The target is an integrase from Bradyrhizobium, or possibly one domain of it. The site is a largely helical surface where aromatic and aliphatic side chains lie among charged ones, many of them basic.

Target sequence: MNPKSKLYQPDHWRSRAEATRKKAEGLAYGKPRDRLLNVAIEYDKLARRAQEWQTRRSEDETWSEREL

The starting binder is an antibody Fv: VH: QVQLQQSGPELEKPGASVKISCKASGYTFTRYFMNWVKQSHGKSLEWIGLISPSKGKTSYNQKFRGKATLTVDKSSSTAYMDLLSLTSEDSAVYFCAREERIIRTLDYWGSGTPVTVSS VL: DIELTQSPAIMSASPGEKVTMTCSASSSVVLLHWYQQKSGTSPKRWIYDALILDSGVPGRFSGSGSGNSYSLTISSVEAEDDATYYCQQGNRFPLTFGSGTKVEIK

Co-folded model of the target and the binder:
């Protein structure tokens, strides 16, 4: 798969978030665990950003067609 | 071939304003955000802000609110930045840069526009 | 704002040497990108999403790291690598850059 095309897929980022949480589950409470949980939150934000891009891309295509 | 061609060097006096252009070619102008970045001598790169060419929506670094104004002309695929009330601290090279969305990386950069504000 | 601290600010290397530079973030980030800028030119995107080499970037370059600490490594420097390298985070506005690592090749 083209590396760039993955970056636009919400599930790509959700998978990174899930993997990161799983790593954190293996750590004792403390700073290393908290850092991984913060990383997972950042991946969740990217999943939302990618979802918004998909929505806007579809909307842009619709507007472009209507303007023609 | 993506190209961002910027307007030429500016020499201005304090209190003046300048408008820098960035003409895009080789891609669909309205599908990518256009960013602006300042590079001062001896300083790191500073993000000024971005504009969505399709909707005209802007986001500014708080440091540059009131200093910089970003606009676009879709018909000519050109982005503009106005710098107001110039001081010597505004002397820098200014870049436009196309944003690859989602990951917010600047994948293509303009040639740069030097602005010199005489003291 | 997320502050990016690059180290070292300046380094010298002879051709063939391994070079490593770091970028430390004041808050955890997951979008960390690298740019190369040669004197008198515009920056070029070099490495994005921490690990991915942009088109045309030599294989001797690599990126690593996560969260608060990222690195760019040149496995065997060449004369053409003489440049300043900047990191940039894409997680939060304002977008921010590190102050750069200037690599000088003897």
């Amino acid at each position: 798969m083209n590396p760039k095309s993955k970056l636009y897929q919400p599930d790509h980022w959700r998978s990174r978030a899930e993997a990161t949480r799983k790593k954190a589950e293996g750590l004792a409470y403390g700073k290393p665990r908290d850092r991984l949980l913060n990383v997972a939150i950042e991946y969740d934000k990217l999943a939302r950003r990618a979802q918004e891009w998909q929505t806007r891309r579809s909307e842009d295509e619709t507007w472009s067609e209507r303007e023609l | 071939q993506v190209q961002l061609q910027q307007s030429g060097p500016e020499l201005e006096k304090p209190g003046a304003s300048v408008k820098i252009s960035c003409k895009a070619s080789g891609y669909t102008f309205t599908r990518y955000f256009m960013n602006w970045v300042k590079q001062s001598h001896g300083k790191s790169l500073e993000w000024i802000g971005l504009i969505s060419p399709s909707k005209g929506k802007t986001s500014y670094n708080q440091k540059f609110r009131g200093k910089a104004t970003l606009t676009v002309d879709k018909s000519s695929s050109t982005a503009y930045m106005d710098l107001l009330s110039l001081t010597s601290e505004d002397s820098a090279v200014y870049f436009c840069a196309r944003e690859e969305r989602i990951i917010r990386t600047l994948d293509y950069w303009g040639s740069g526009t030097p602005v010199t504000v005489s003291s | 704002d997320i502050e990016l601290t690059q180290s070292p600010a300046i380094m010298s290397a002879s051709p063939g040497e391994k070079v490593t530079m770091t970028c430390s973030a004041s808050s955890s980030v997951v979008l960390l990108h690298w740019y190369q800028q040669k004197s008198g030119t515009s920056p070029k995107r070099w490495i994005y999403d921490a690990l991915i080499l942009d088109s045309g970037v030599p294989g001797r370059f690599s990126g690593s790291g996560s969260g608060n600490s990222y690195s760019l490594t040149i496995s065997s420097v060449e004369a053409e690598d003489d440049a300043t390298y900047y990191c940039q985070q894409g997680n939060r506005f304002p977008l921010t850059f590190g102050s750069g690592t200037k690599v000088e090749i003897k």

Every complex described here is a computed model, and every binding outcome is a prediction drawn from it, not a measurement. Residues are numbered sequentially along each chain. The parent sequence is the best design at the time of each trial.

## Trial 1: Bulkier residues in the loops

The substitutions are heavy-chain I to F at position 102, light-chain L to M at position 31 and light-chain N to Y at position 91. In CDR-H3, I102 rests against target Y8, W13, A50 and W53. L31 touches target W13 and L46, N91 hydrogen-bonds to target E42, and both I102 and N91 make backbone hydrogen bonds with target R49.

The calculation strongly disfavors this variant. No reliable pose emerges, perhaps because the new rings crowd the interface, though no single substitution can be blamed.

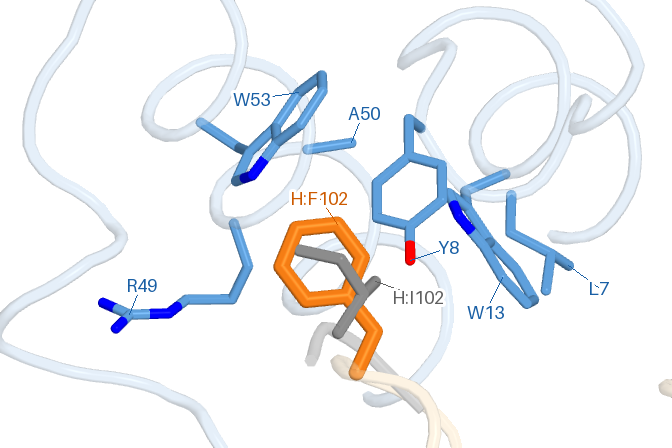
Heavy-chain I to F at position 102, with the old side chain gray, the new one orange and target residues including Y8, W13 and W53 blue. Only one of the repeated predictions is pictured each time, with dashes for its possible hydrogen bonds; the discussion ignores those that don't recur across predictions.

## Trial 2: Arginine and histidine

Heavy-chain I to R at position 102 alters the same aromatic contact, while light-chain D to H at position 49 replaces the salt-bridge partner of target R16.

Predicted binding is much weaker, and the model cannot place the antibody with confidence. A charge in a nonpolar patch and the loss of an ion pair are both plausible costs.

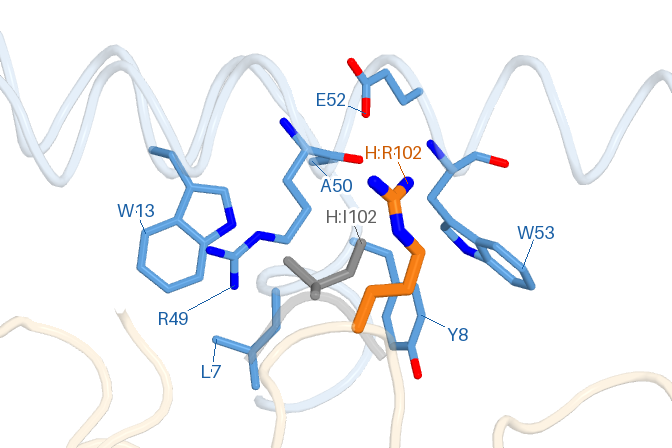
Heavy-chain I to R at position 102, overlaid on the parent pose near target Y8, W13, R49 and W53.

## Trial 3: Leucine and tyrosine

Heavy-chain I to L at position 102 comes with light-chain L to Y at position 31. Both original residues lean on target W13.

By the model, this variant is far less likely to bind. It has no dependable pose to inspect, but since both replacements remain largely hydrophobic, shape may matter here as well.

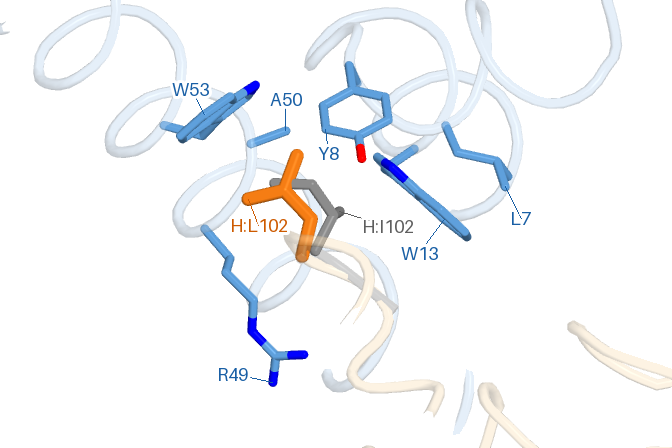
Heavy-chain I to L at position 102, overlaid on the parent pose among target Y8, W13 and W53.

## Trial 4: Proline and arginine

Heavy-chain S to P at position 54 changes a CDR-H2 residue with no stable target contact. Light-chain L to R at position 31 changes the leucine lying against target W13 and L46.

The pair is heavily disfavored by the calculation, and its placement is uncertain. Arginine probably suits that nonpolar surface poorly, although proline could also distort its own loop.

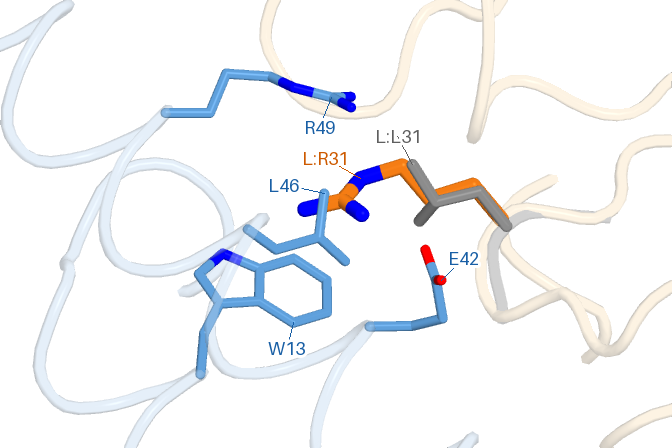
Light-chain L to R at position 31, superimposed on the parent pose beside target W13 and L46.

## Trial 5: Polar heavy-chain residues

The heavy chain receives F to H at position 33 and I to N at position 103. F33 makes no lasting contact, whereas I103 sits against target L7 and W13.

The variant is predicted to bind far more weakly, with no convincing pose. A likely explanation is that asparagine cannot replace the hydrophobic contact of isoleucine.

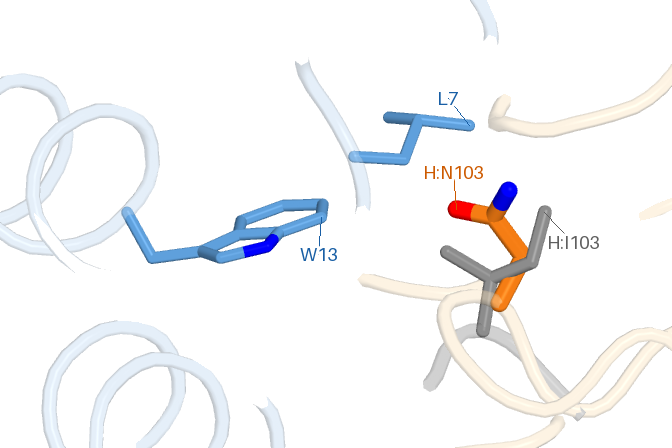
Heavy-chain I to N at position 103, overlaid on the parent pose with target L7 and W13.

## Trial 6: Proline and glutamine in CDR-H3

Heavy-chain I to P at position 102 accompanies heavy-chain R to Q at position 104. I102 occupies the aromatic patch, and R104 lies against target R49 despite their like charges.

The calculation disfavors the change. In a shifted pose, P102 touches target Y8, R49 and A50 and keeps the backbone hydrogen bond, but loses W13 and W53. Q104 only grazes R49. The lost packing may outweigh both the relief of repulsion and a new backbone hydrogen bond between heavy-chain R101 and target Y8.

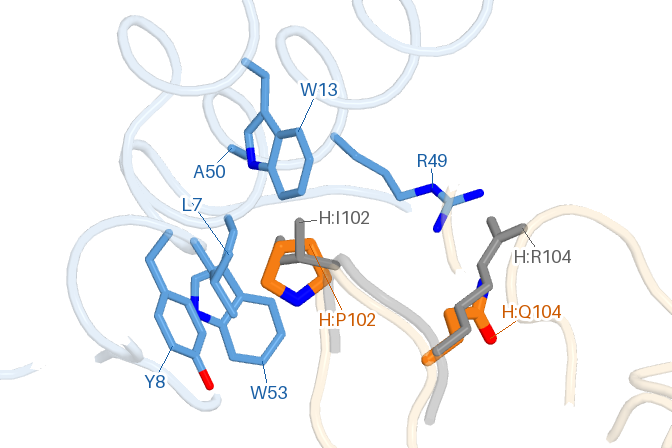
Heavy-chain I to P at position 102 and R to Q at position 104, with target Y8, W13, R49 and W53.

## Trial 7: Charge reversals

The heavy-chain substitutions are K to D at position 57 and R to D at position 101. K57 has no consistent target partner, and R101 rests on target W53.

This variant is predicted to bind more tightly and becomes the parent sequence. The pose shifts, yet D101 still rests on W53 and D57 remains unengaged, so these contacts do not explain the gain. Reduced positive charge may ease the approach to a site rich in basic residues.

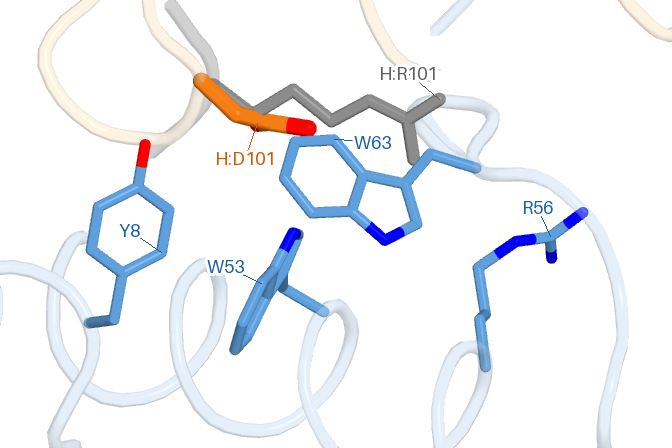
Heavy-chain R to D at position 101, with target Y8, W53, R56 and W63.

## Trial 8: Smaller heavy-chain residues

The heavy chain takes R to S at position 31, E to V at position 100 and I to V at position 102. R31 lies near the similarly charged target R57. E100 forms a salt bridge with target K4 and a hydrogen bond with Y8, while I102 now touches target Y8, A50 and W53.

The calculation favors the combination, and all three substitutions carry forward. The pose moves again: V102 preserves the packing and backbone hydrogen bond of isoleucine, V100 merely brushes Y8, and S31 has no stable contact. Less repulsion or a better loop fit could be responsible. The polar contacts of E100 appear dispensable in this setting.

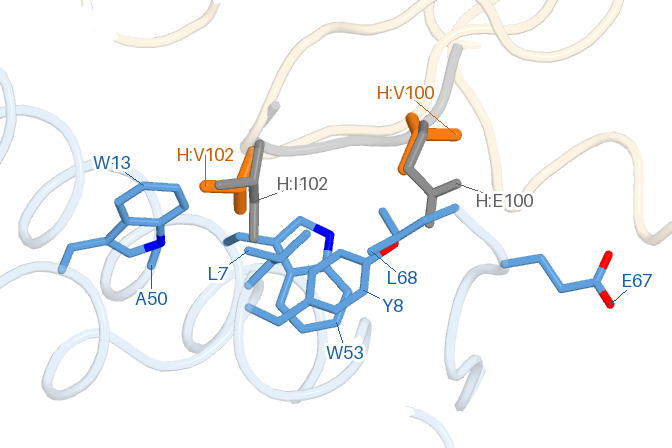
Heavy-chain I to V at position 102 and E to V at position 100, near target Y8, W13, A50 and W53.

## Trial 9: CDR-H3 and CDR-L1 together

Heavy-chain I to K at position 103 and R to I at position 104 join light-chain S to P at position 28. I103 contacts target L7 and W13, R104 contacts target R49, and S28 skims target R35, N38, V39 and E42.

Binding is much less likely, by the model, and no trustworthy pose results. As in trial 5, a polar residue at heavy-chain position 103 is a reasonable suspect, but its effect is not isolated.

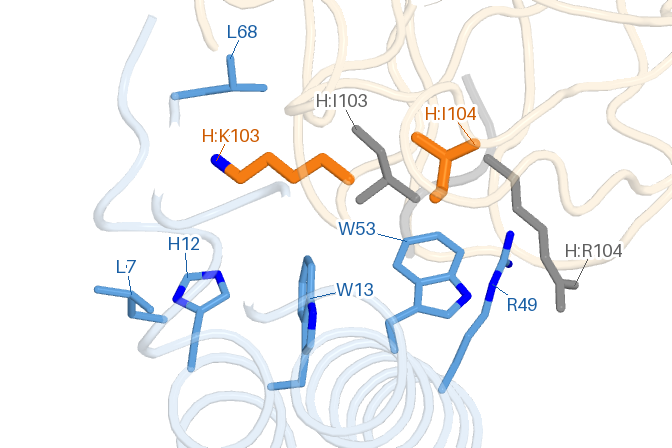
Heavy-chain I to K at position 103 and R to I at position 104, with target L7, W13 and R49.

## Trial 10: Histidine and serine

Heavy-chain Y to H at position 32 is paired with light-chain L to S at position 51. Neither original residue steadily engages the target.

Predicted binding is about the same, so the parent sequence stays. The replacements also lack stable contacts, which probably explains the indifference.

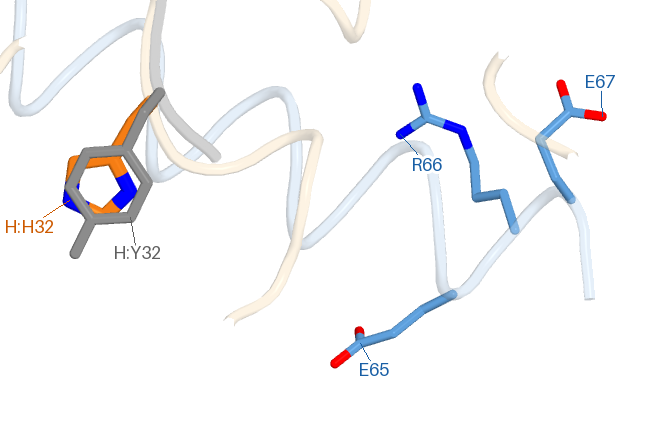
Heavy-chain Y to H at position 32, with target E65, R66 and E67.

## Trial 11: Histidine and glutamate

Heavy-chain Y to H at position 32 recurs, now with light-chain D to E at position 54, another position without a regular target partner.

The calculation shows no real preference, and neither substitution is kept. Both new residues likewise seem peripheral to the interface.

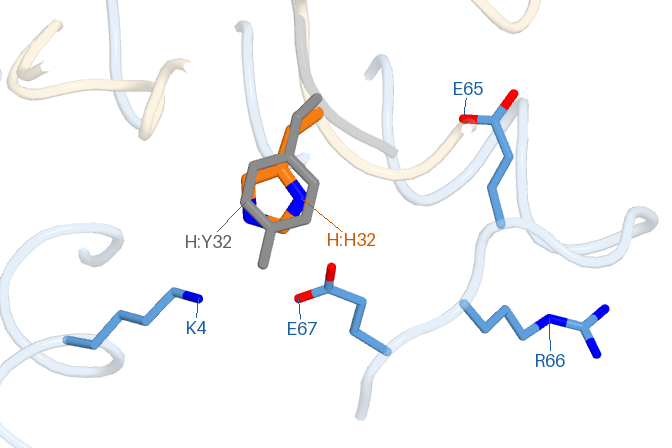
Heavy-chain Y to H at position 32, shown with target K4, E65, R66 and E67.

## Trial 12: Replacing CDR-H3 arginines

The heavy chain receives R to H at position 98 and R to Y at position 104. R98 has no persistent target contact, while R104 lies along target R49.

Much weaker binding is predicted, with no well-defined pose. R104 may contribute more than its charge suggests, or R98 may support the loop's shape.

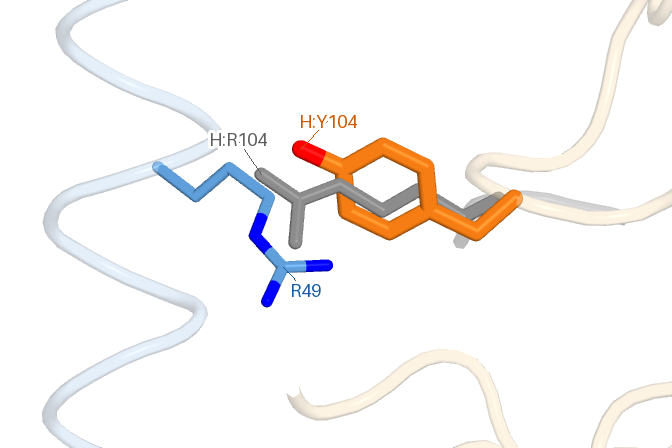
Heavy-chain R to Y at position 104, superimposed on the parent pose beside target R49.

## Trial 13: Lysine and a reversion

Heavy-chain Y to K at position 32 comes with heavy-chain V to I at position 102. Y32 has no steady partner, and V102 sits against target Y8, A50 and W53.

The variant is disfavored by the calculation. Yet I102 adds packing against target W13 and R49, K32 lightly touches target E67, and heavy-chain D101 gains a hydrogen bond to target W53. These contacts do not account for the result, a reminder that a busier interface need not be a better one.

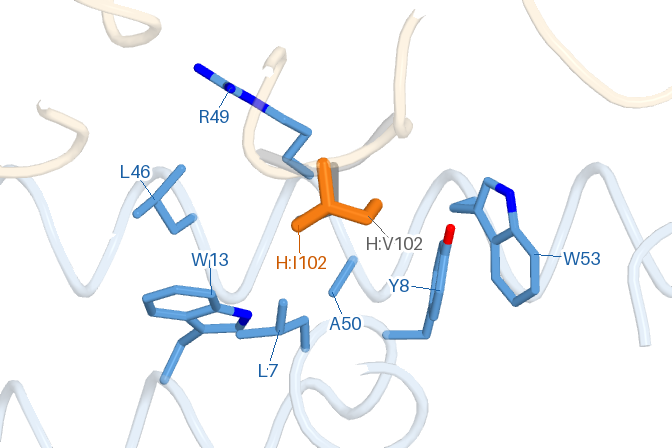
Heavy-chain V to I at position 102, among target Y8, W13, R49, A50 and W53.

## Trial 14: Beta-branched residues in CDR-L1

The light chain takes S to T at position 28 and L to I at position 32. S28 only skims the target around N38 and V39, and L32 makes no stable contact.

By the model, this variant is more likely to bind, and it becomes the parent sequence. T28 settles against target N38 and V39, while I32 remains unengaged. Threonine's extra methyl group plausibly firms up a loose contact, though I32 could help indirectly.

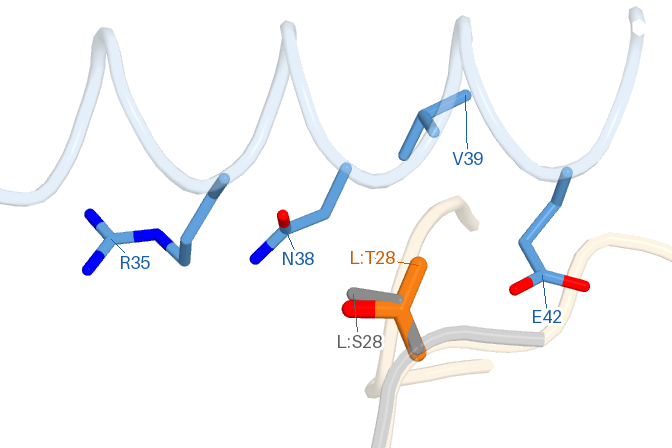
Light-chain S to T at position 28, with target R35, N38, V39 and E42.

## Trial 15: Leucine, glutamate and tyrosine

Heavy-chain S to L at position 31 and D to E at position 107 accompany light-chain R to Y at position 92. S31 has no lasting contact, and D107 grazes target M1. R92 forms a salt bridge with target E42 but sits near the positive target K45.

Predicted binding is essentially unchanged, and the parent sequence is retained. L31 touches target L68 and makes a backbone hydrogen bond with R57. Y92 lies against target E42 and hydrogen-bonds to it and to K45. However, E107 has no steady contact, and both the salt bridge and the hydrogen bond from light-chain N91 to E42 disappear. Gains and losses may cancel.

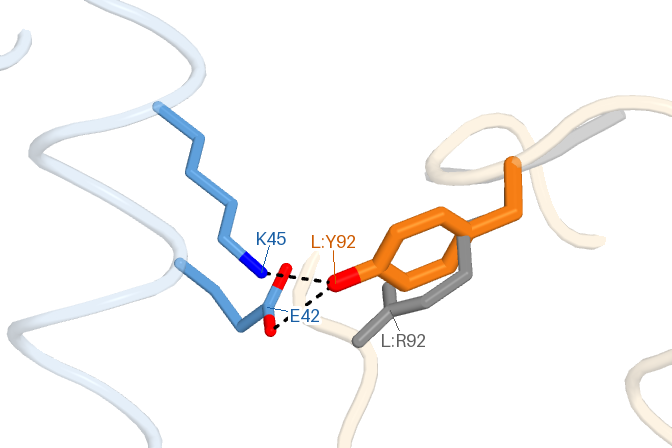
Light-chain R to Y at position 92, with target E42 and K45.

## The resulting design

The best design comes from trial 14 and is strongly favored over the start by the calculation. It carries heavy-chain S31, D57, V100, D101 and V102, with light-chain T28 and I32.

Final sequence: VH: QVQLQQSGPELEKPGASVKISCKASGYTFTSYFMNWVKQSHGKSLEWIGLISPSKGDTSYNQKFRGKATLTVDKSSSTAYMDLLSLTSEDSAVYFCAREVDVIRTLDYWGSGTPVTVSS VL: DIELTQSPAIMSASPGEKVTMTCSASSTVVLIHWYQQKSGTSPKRWIYDALILDSGVPGRFSGSGSGNSYSLTISSVEAEDDATYYCQQGNRFPLTFGSGTKVEIK

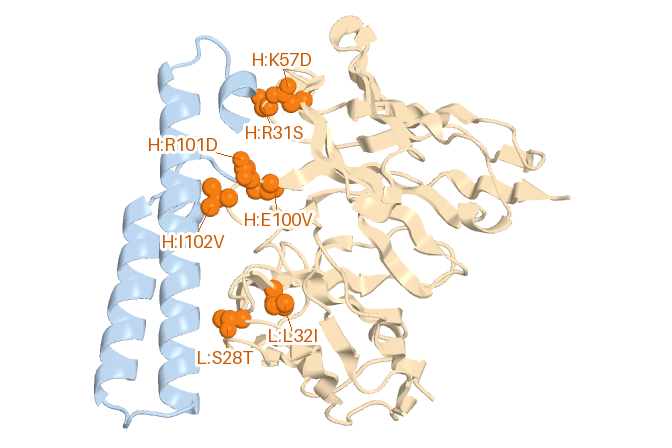
The final complex, with the target pale blue, the binder pale orange and side chains that differ from the start as orange spheres.

The predictions favor compact hydrophobic side chains at the center of the interface. Heavy-chain V102 meets target Y8, A50 and W53, and heavy-chain I103 meets target M1, L7 and W13. Light-chain L31 covers target W13 and L46, while light-chain V30 and T28 extend the packing toward target V39.

Polar contacts surround this core in the favored model. Light-chain D49 pairs with target R16, and light-chain N91 and R92 engage target E42. Target R49 makes backbone hydrogen bonds with heavy-chain V102 and light-chain G90 and N91.

The predictions also favor less positive charge across heavy-chain positions 31, 57 and 101, but disfavor every variant that replaces heavy-chain R104. They argue against aromatic or charged residues, leucine or proline at heavy-chain position 102, polar residues at heavy-chain position 103, and longer or bulkier residues at light-chain position 31. Because the substitutions always come in groups, each of these preferences remains an inference.